User: What surface of the SseB protein N-terminal domain-containing protein does this minibinder cover?

Target: MASADASQRSELDRLATRAQSGGQNDQDALIEAFLAAVIVVPLASDPTTGPFEPVMTDIDGVPHMLVCDSLAATHEVQDLARFATSMRGLDVVRGLQPGYAILVRTPSTRFALDEALLGEARARHA

Starting binder: MFFIKMSPEELLKFVKEDPVAGEYYADFSEEEKEELRKFMEEKKPNIYSAFAFVEKIYRERLQQ

A model of the two together, with the target as the first chain:
Amino acid sequence: MASADASQRSELDRLATRAQSGGQNDQDALIEAFLAAVIVVPLASDPTTGPFEPVMTDIDGVPHMLVCDSLAATHEVQDLARFATSMRGLDVVRGLQPGYAILVRTPSTRFALDEALLGEARARHA
Amino acid sequence: MFFIKMSPEELLKFVKEDPVAGEYYADFSEEEKEELRKFMEEKKPNIYSAFAFVEKIYRERLQQ
């Protein structure tokens, strides 16, 4: 049933799938959807009283901050992160220094927003 | 070290622009807005910690 599949997949999930084999227009659609979405940032400690400790992983020598497109997508990292905060993807990008990437987790997949893509997004939304 | 520091004015602007956090902030009492301002000035948080603090204030109201 097509509607059941659609109800379980997020918009970012669908756009990421298209961007894997698509051209620049599909990648642009993905980043713009990310910037507009409410993103959940899993955290290892309470950022209001202690240090800001996001889940970080290095892929090919580039640090990636893990984020999720929903609270449901955080379940698999709950052992690493017992706290979370939410904000627009645009604000997630605003808070991250150049030289870092984002690893986005959805209910069915995960994908990266690399440093170059984030740099273009910052420039467009300055 | 990996995160951009922003002024309290910038942080508040972005909070107000957010579709969820902005609604929380708009519903804050003057005491709650002052609590946020003090947090921003005293702790100089990054944007993530600032948004987390807005959520904390909102959740504490729901527990009253």

Advisor: It covers the target's helix around Asp91 to Gly95, strand residues including Met65 and Thr85 to Arg88, and loops bearing Pro47, Thr48, Phe52, Leu96 and Gln97. All structures and binding effects here are computed predictions, not measurements.

User: The first step puts glutamate in place of the binder's Tyr48. What happens?

Advisor: Tyr48, in the fourth helix, contacts the target's Phe52, Met65, Met87, Val92 and Gly95 and hydrogen-bonds to the backbone of Val92 and Leu96. The mutation is strongly disfavored by the calculation. No reliable pose emerges, probably because this greasy pocket loses a ring and receives a charge.

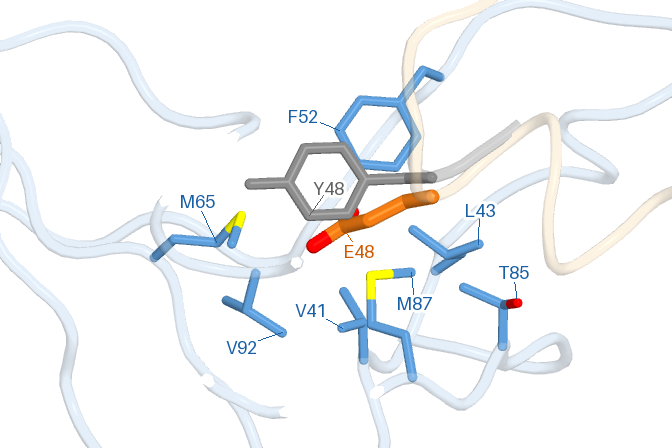
Glutamate in place of Tyr48, overlaid on the earlier pose near target Phe52, Met65 and Val92, with old side chain gray, new orange and target blue. The close-ups each come from a single predicted structure, whose polar contacts are dashed; the text goes by what most predictions agree on, which may be fewer bonds.

User: What about methionine in place of Phe2, with alanine in place of Lys56?

Advisor: Phe2, in the binder's opening loop, rests on target Tyr100 and pairs backbones with Gln97; Lys56 touches target Thr48. The modelled interaction gets weaker. Met2 keeps both contacts and adds target Met56 and Leu96, while Ala56 hardly reaches Thr48. Shortening the lysine may be the cost, but neither mutation is isolated.

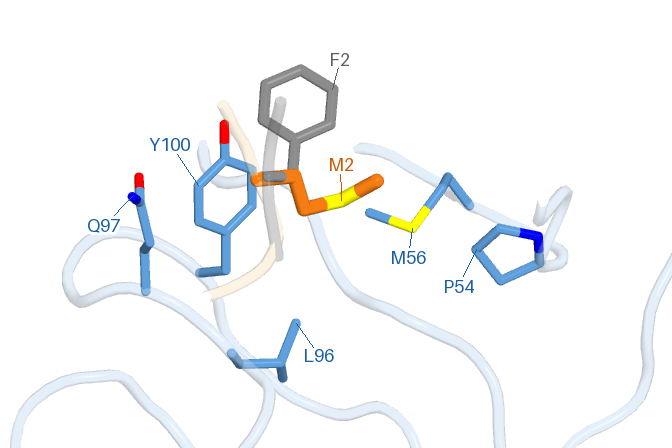
Methionine in place of Phe2, beside target Met56, Leu96, Gln97 and Tyr100.

User: And glutamate in place of Ser49, with alanine in place of Val54?

Advisor: Both are in the fourth helix, where Ser49 hydrogen-bonds to target Pro47's backbone and Val54 has no lasting target contact. The pair comes out far behind in the prediction, without a dependable pose. Glutamate may crowd the proline, or alanine may loosen the binder's own core.

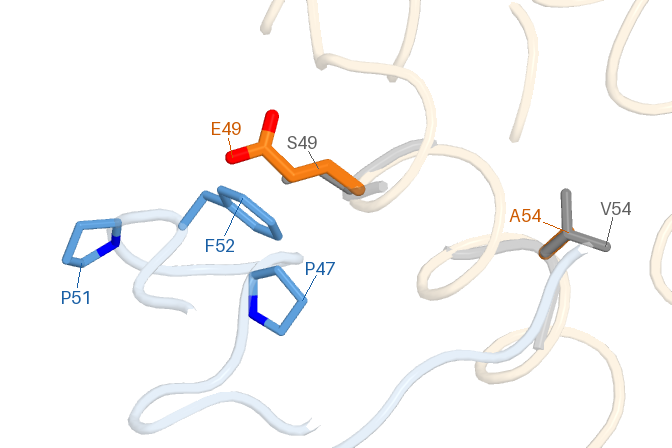
Glutamate in place of Ser49 and alanine in place of Val54, overlaid on the earlier pose near target Pro47 and Phe52.

User: How does methionine fare in place of Phe51?

Advisor: This fourth-helix ring lies against target Met87. Replacing it is predicted to weaken binding greatly. Met51 still touches Met87, but the binder loses hydrogen bonds from Tyr48 to target Leu96 and from Glu55 to target Thr85. The rigid ring may help position its neighbors.

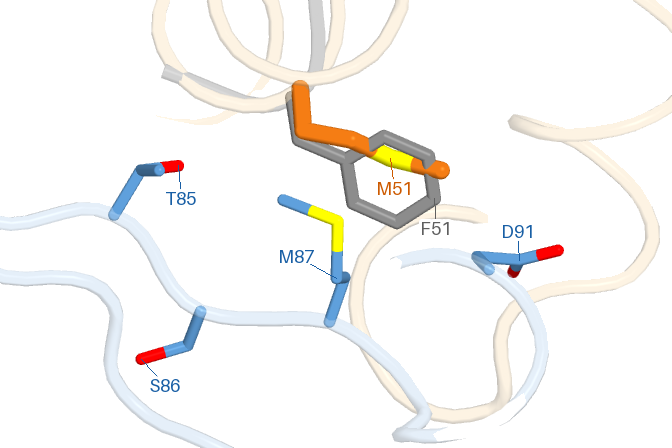
Methionine in place of Phe51, near target Thr85, Met87 and Asp91.

User: What of histidine in place of Phe2, with serine in place of Asp18?

Advisor: Phe2 meets target Gln97 and Tyr100, while Asp18, in a binder loop, hydrogen-bonds to target Arg88's backbone near the like-charged Asp91. Together the mutations are predicted to be harmless, though no gain. Both new residues only graze the target. Relieved repulsion and fresh contacts, such as binder Val20 with target Val38, may offset the losses. The starting sequence remains the working design.

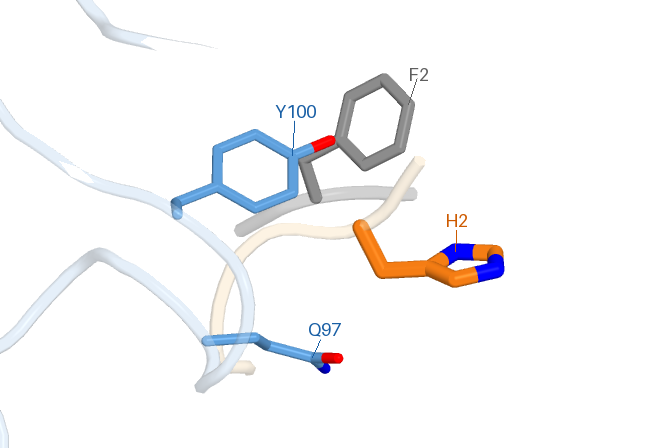
Histidine in place of Phe2, beside target Gln97 and Tyr100.

User: Suppose lysine goes in place of Glu17, and tyrosine in place of Phe39?

Advisor: Glu17, in the first helix, forms salt bridges with target Arg88 and Arg94; Phe39, in the third, touches target Thr48. The modelled interaction gets much weaker. Tyr39 keeps its contact, but Lys17 finds no steady partner. A positive charge facing two arginines is the likelier cause.

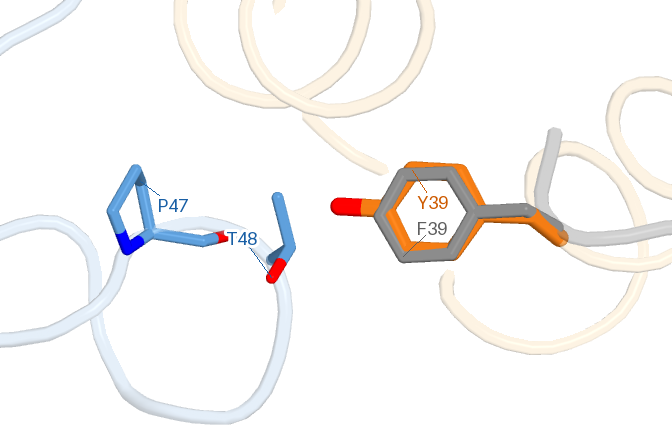
Tyrosine in place of Phe39, near target Pro47 and Thr48.

User: What does tyrosine do in place of Glu55?

Advisor: Glu55, in the fourth helix, hydrogen-bonds to target Thr85 and the backbone of Ser86. The mutation is favored by the calculation and joins the working design. Tyr55 keeps the backbone bond, adds another to Ser86 and lies against it. The ring probably covers this strand better while still offering a polar tip.

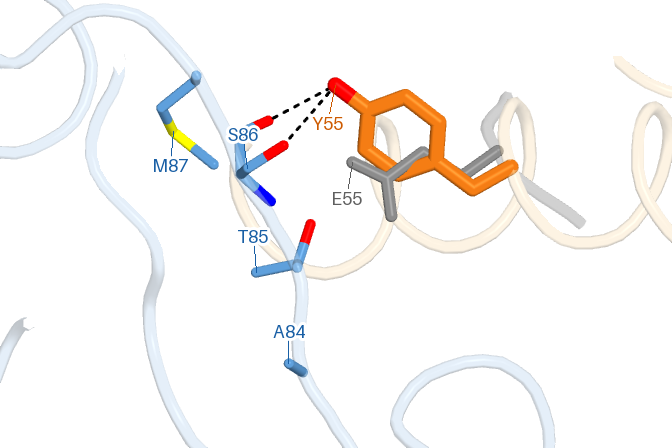
Tyrosine in place of Glu55, alongside target Thr85, Ser86 and Met87.

User: Then phenylalanine in place of Tyr48, with leucine in place of Tyr55?

Advisor: These tyrosines hydrogen-bond to the target, Tyr48 at Thr85, Val92 and Leu96, and Tyr55 at Ser86. The variant comes out behind in the prediction. Phe48 fills the same pocket without those bonds, and Leu55 leaves Ser86 for target Thr48. The hydroxyls seem to matter, though their shares cannot be separated.

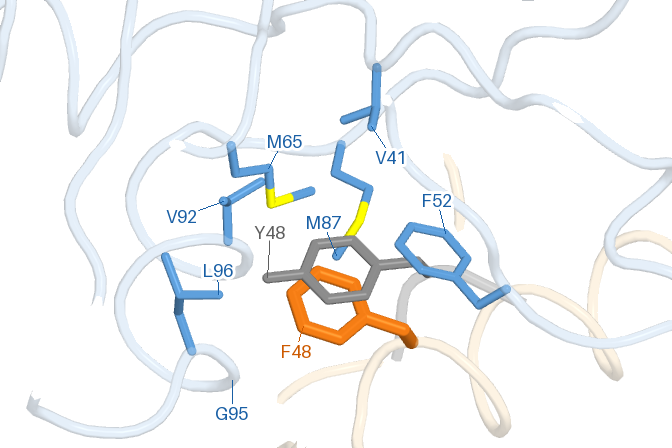
Phenylalanine in place of Tyr48, among target Phe52, Met65, Val92 and Leu96.

User: How about serine in place of Asp18, now with valine in place of Ala52?

Advisor: Asp18 bonds to target Arg88's backbone; Ala52, in the fourth helix, touches target Pro47 and bonds through its backbone to Thr85. This combination is predicted to be harmful. Ser18 bonds to target Asp91, while Val52 meets target Pro47, Thr48 and Phe52 but loses Thr85. Since Ser18 appears in an earlier neutral pair, valine's bulk is the more plausible culprit.

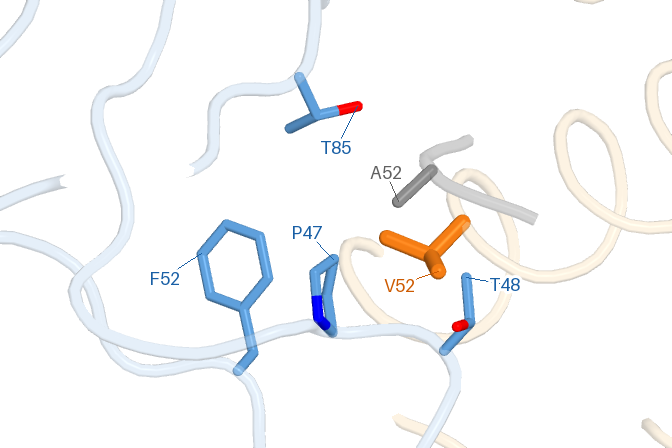
Valine in place of Ala52, near target Pro47, Thr48, Phe52 and Thr85.

User: And lysine in place of Ile47?

Advisor: Ile47, early in the fourth helix, nestles against target Met87 and Asp91. The calculation heavily disfavors the mutation and settles on no trustworthy pose. Despite the nearby aspartate, this spot probably needs compact, nonpolar packing.

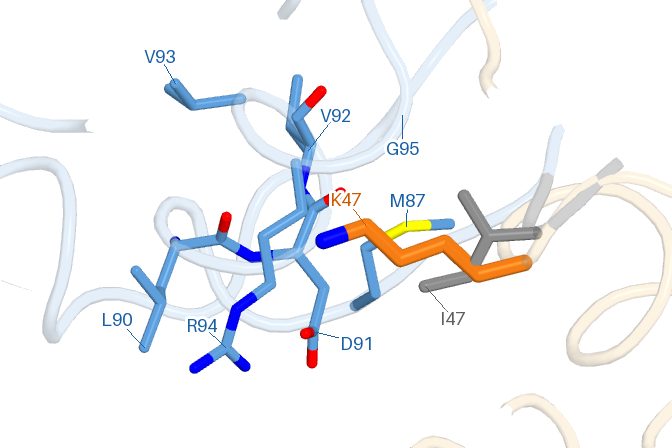
Lysine in place of Ile47, overlaid on the earlier pose near target Met87 and Asp91.

User: What about proline in place of Ile47?

Advisor: The same contacts with target Met87 and Asp91 are at stake. Predicted binding weakens sharply, and the pose is uncertain. Proline adds no charge, but it may reach less far and constrain the backbone.

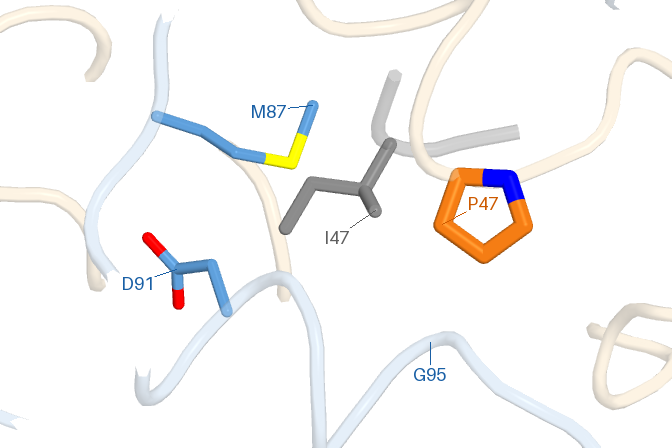
Proline in place of Ile47, near target Met87, Asp91 and Gly95.

User: And aspartate in place of Ile47, with tryptophan in place of Tyr48?

Advisor: These neighbors share target Met87, with Ile47 beside Asp91 and Tyr48 in the pocket. The pair falls far behind in the prediction and yields no convincing pose. Aspartate could repel Asp91, and tryptophan could overfill the pocket; either might suffice.

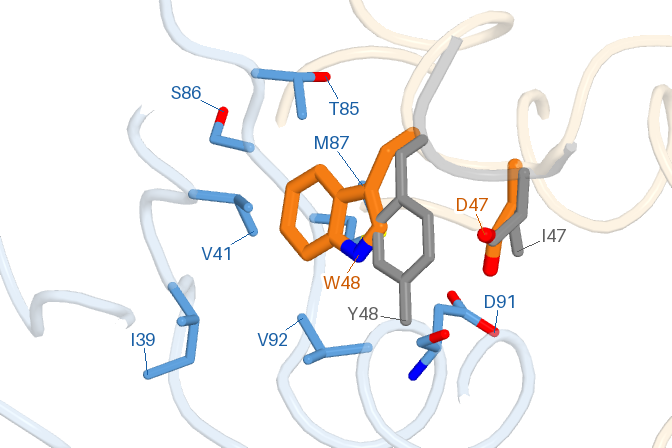
Aspartate in place of Ile47 and tryptophan in place of Tyr48, overlaid on the earlier pose near target Met87, Asp91 and Val92.

User: What follows from threonine in place of Phe39?

Advisor: Phe39's only target partner is Thr48. The modelled interaction is essentially unchanged, and the working design keeps phenylalanine. Thr39 loses that contact, and binder Ser49 lets go of target Pro47, suggesting that neither contact contributes much.

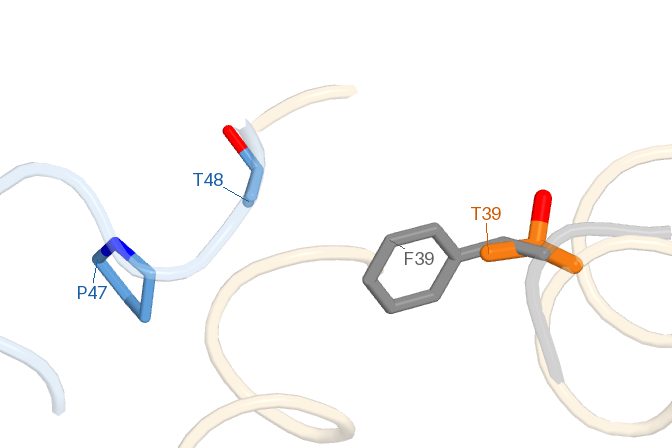
Threonine in place of Phe39, near target Pro47 and Thr48.

User: How about glutamine in place of Phe51, with arginine in place of Tyr55?

Advisor: These binder rings cover target Met87 and Ser86, respectively. The mutations are predicted to be very harmful, leaving no reliable pose. Losing both rings probably strips packing from the strand, and methionine's result suggests that losing Phe51 could be enough.

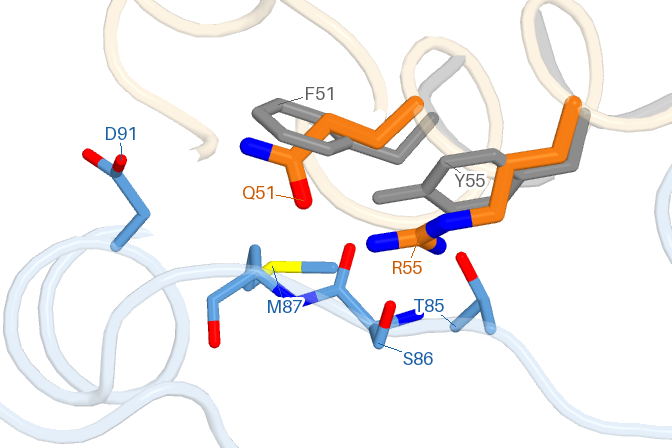
Glutamine in place of Phe51 and arginine in place of Tyr55, overlaid on the earlier pose near target Ser86 and Met87.

User: And methionine in place of Ile4, with valine in place of Ser49?

Advisor: Ile4, in the opening loop, lies along target Gly95 to Gln97 and pairs backbones with Gly95; Ser49 bonds to target Pro47. The pair is predicted to strengthen binding, and both mutations enter the working design. Met4 keeps the same contacts. Val49 gives up the hydrogen bond but touches target Pro47 and Phe52. A small nonpolar group plausibly suits that patch, though Met4 may share the credit.

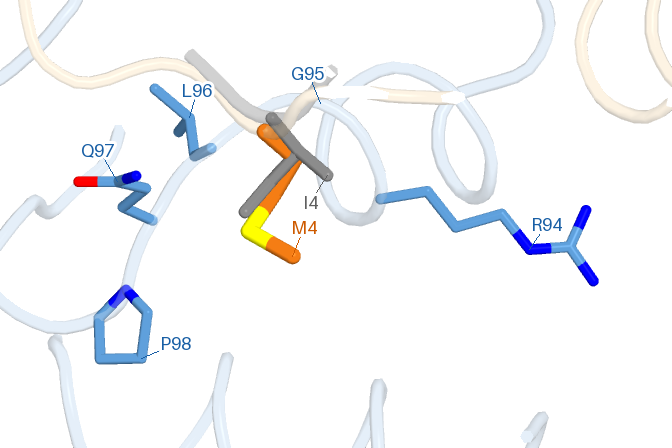
Methionine in place of Ile4, along target Gly95, Leu96 and Gln97.

User: What about leucine in place of Phe53?

Advisor: Phe53, in the fourth helix, touches target Thr48. The prediction comes out about level, so the mutation is not kept. Leu53 holds that contact, and binder Lys56 gains a salt bridge to target Asp46. A ring seems unnecessary here.

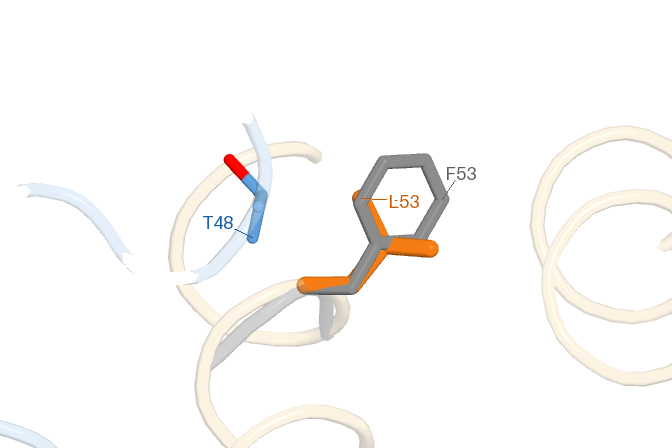
Leucine in place of Phe53, beside target Thr48.

User: Which design is best overall?

Advisor: The one with methionine in place of Ile4, valine in place of Ser49 and tyrosine in place of Glu55. It comes out far ahead of the start in the prediction, with a confidently modelled interface.

Final binder: MFFMKMSPEELLKFVKEDPVAGEYYADFSEEEKEELRKFMEEKKPNIYVAFAFVYKIYRERLQQ

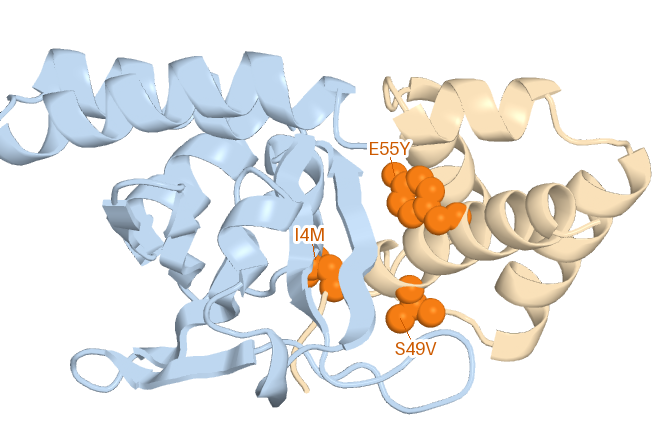
The final complex, with target pale blue, binder pale orange and side chains differing from the start as orange spheres.

User: So what does this target want from a binder?

Advisor: The predictions favor a fourth helix with tyrosine at 48, filling the target's nonpolar pocket and bonding to its backbone. Around it they favor isoleucine at 47 and phenylalanine at 51 against target Met87, and tyrosine at 55 on target Ser86. Evidence from paired mutations also points to valine at binder position 49 alongside methionine at 4, a small residue at 52, and an acid at 17 facing the target's arginines. Binder positions 39 and 53 look more forgiving.

The calculation disfavors lysine or proline at 47, glutamate at 48 and methionine at 51. Less certainly, it argues against a charge at 49, a positive charge at 17 and losing the tyrosine hydroxyls.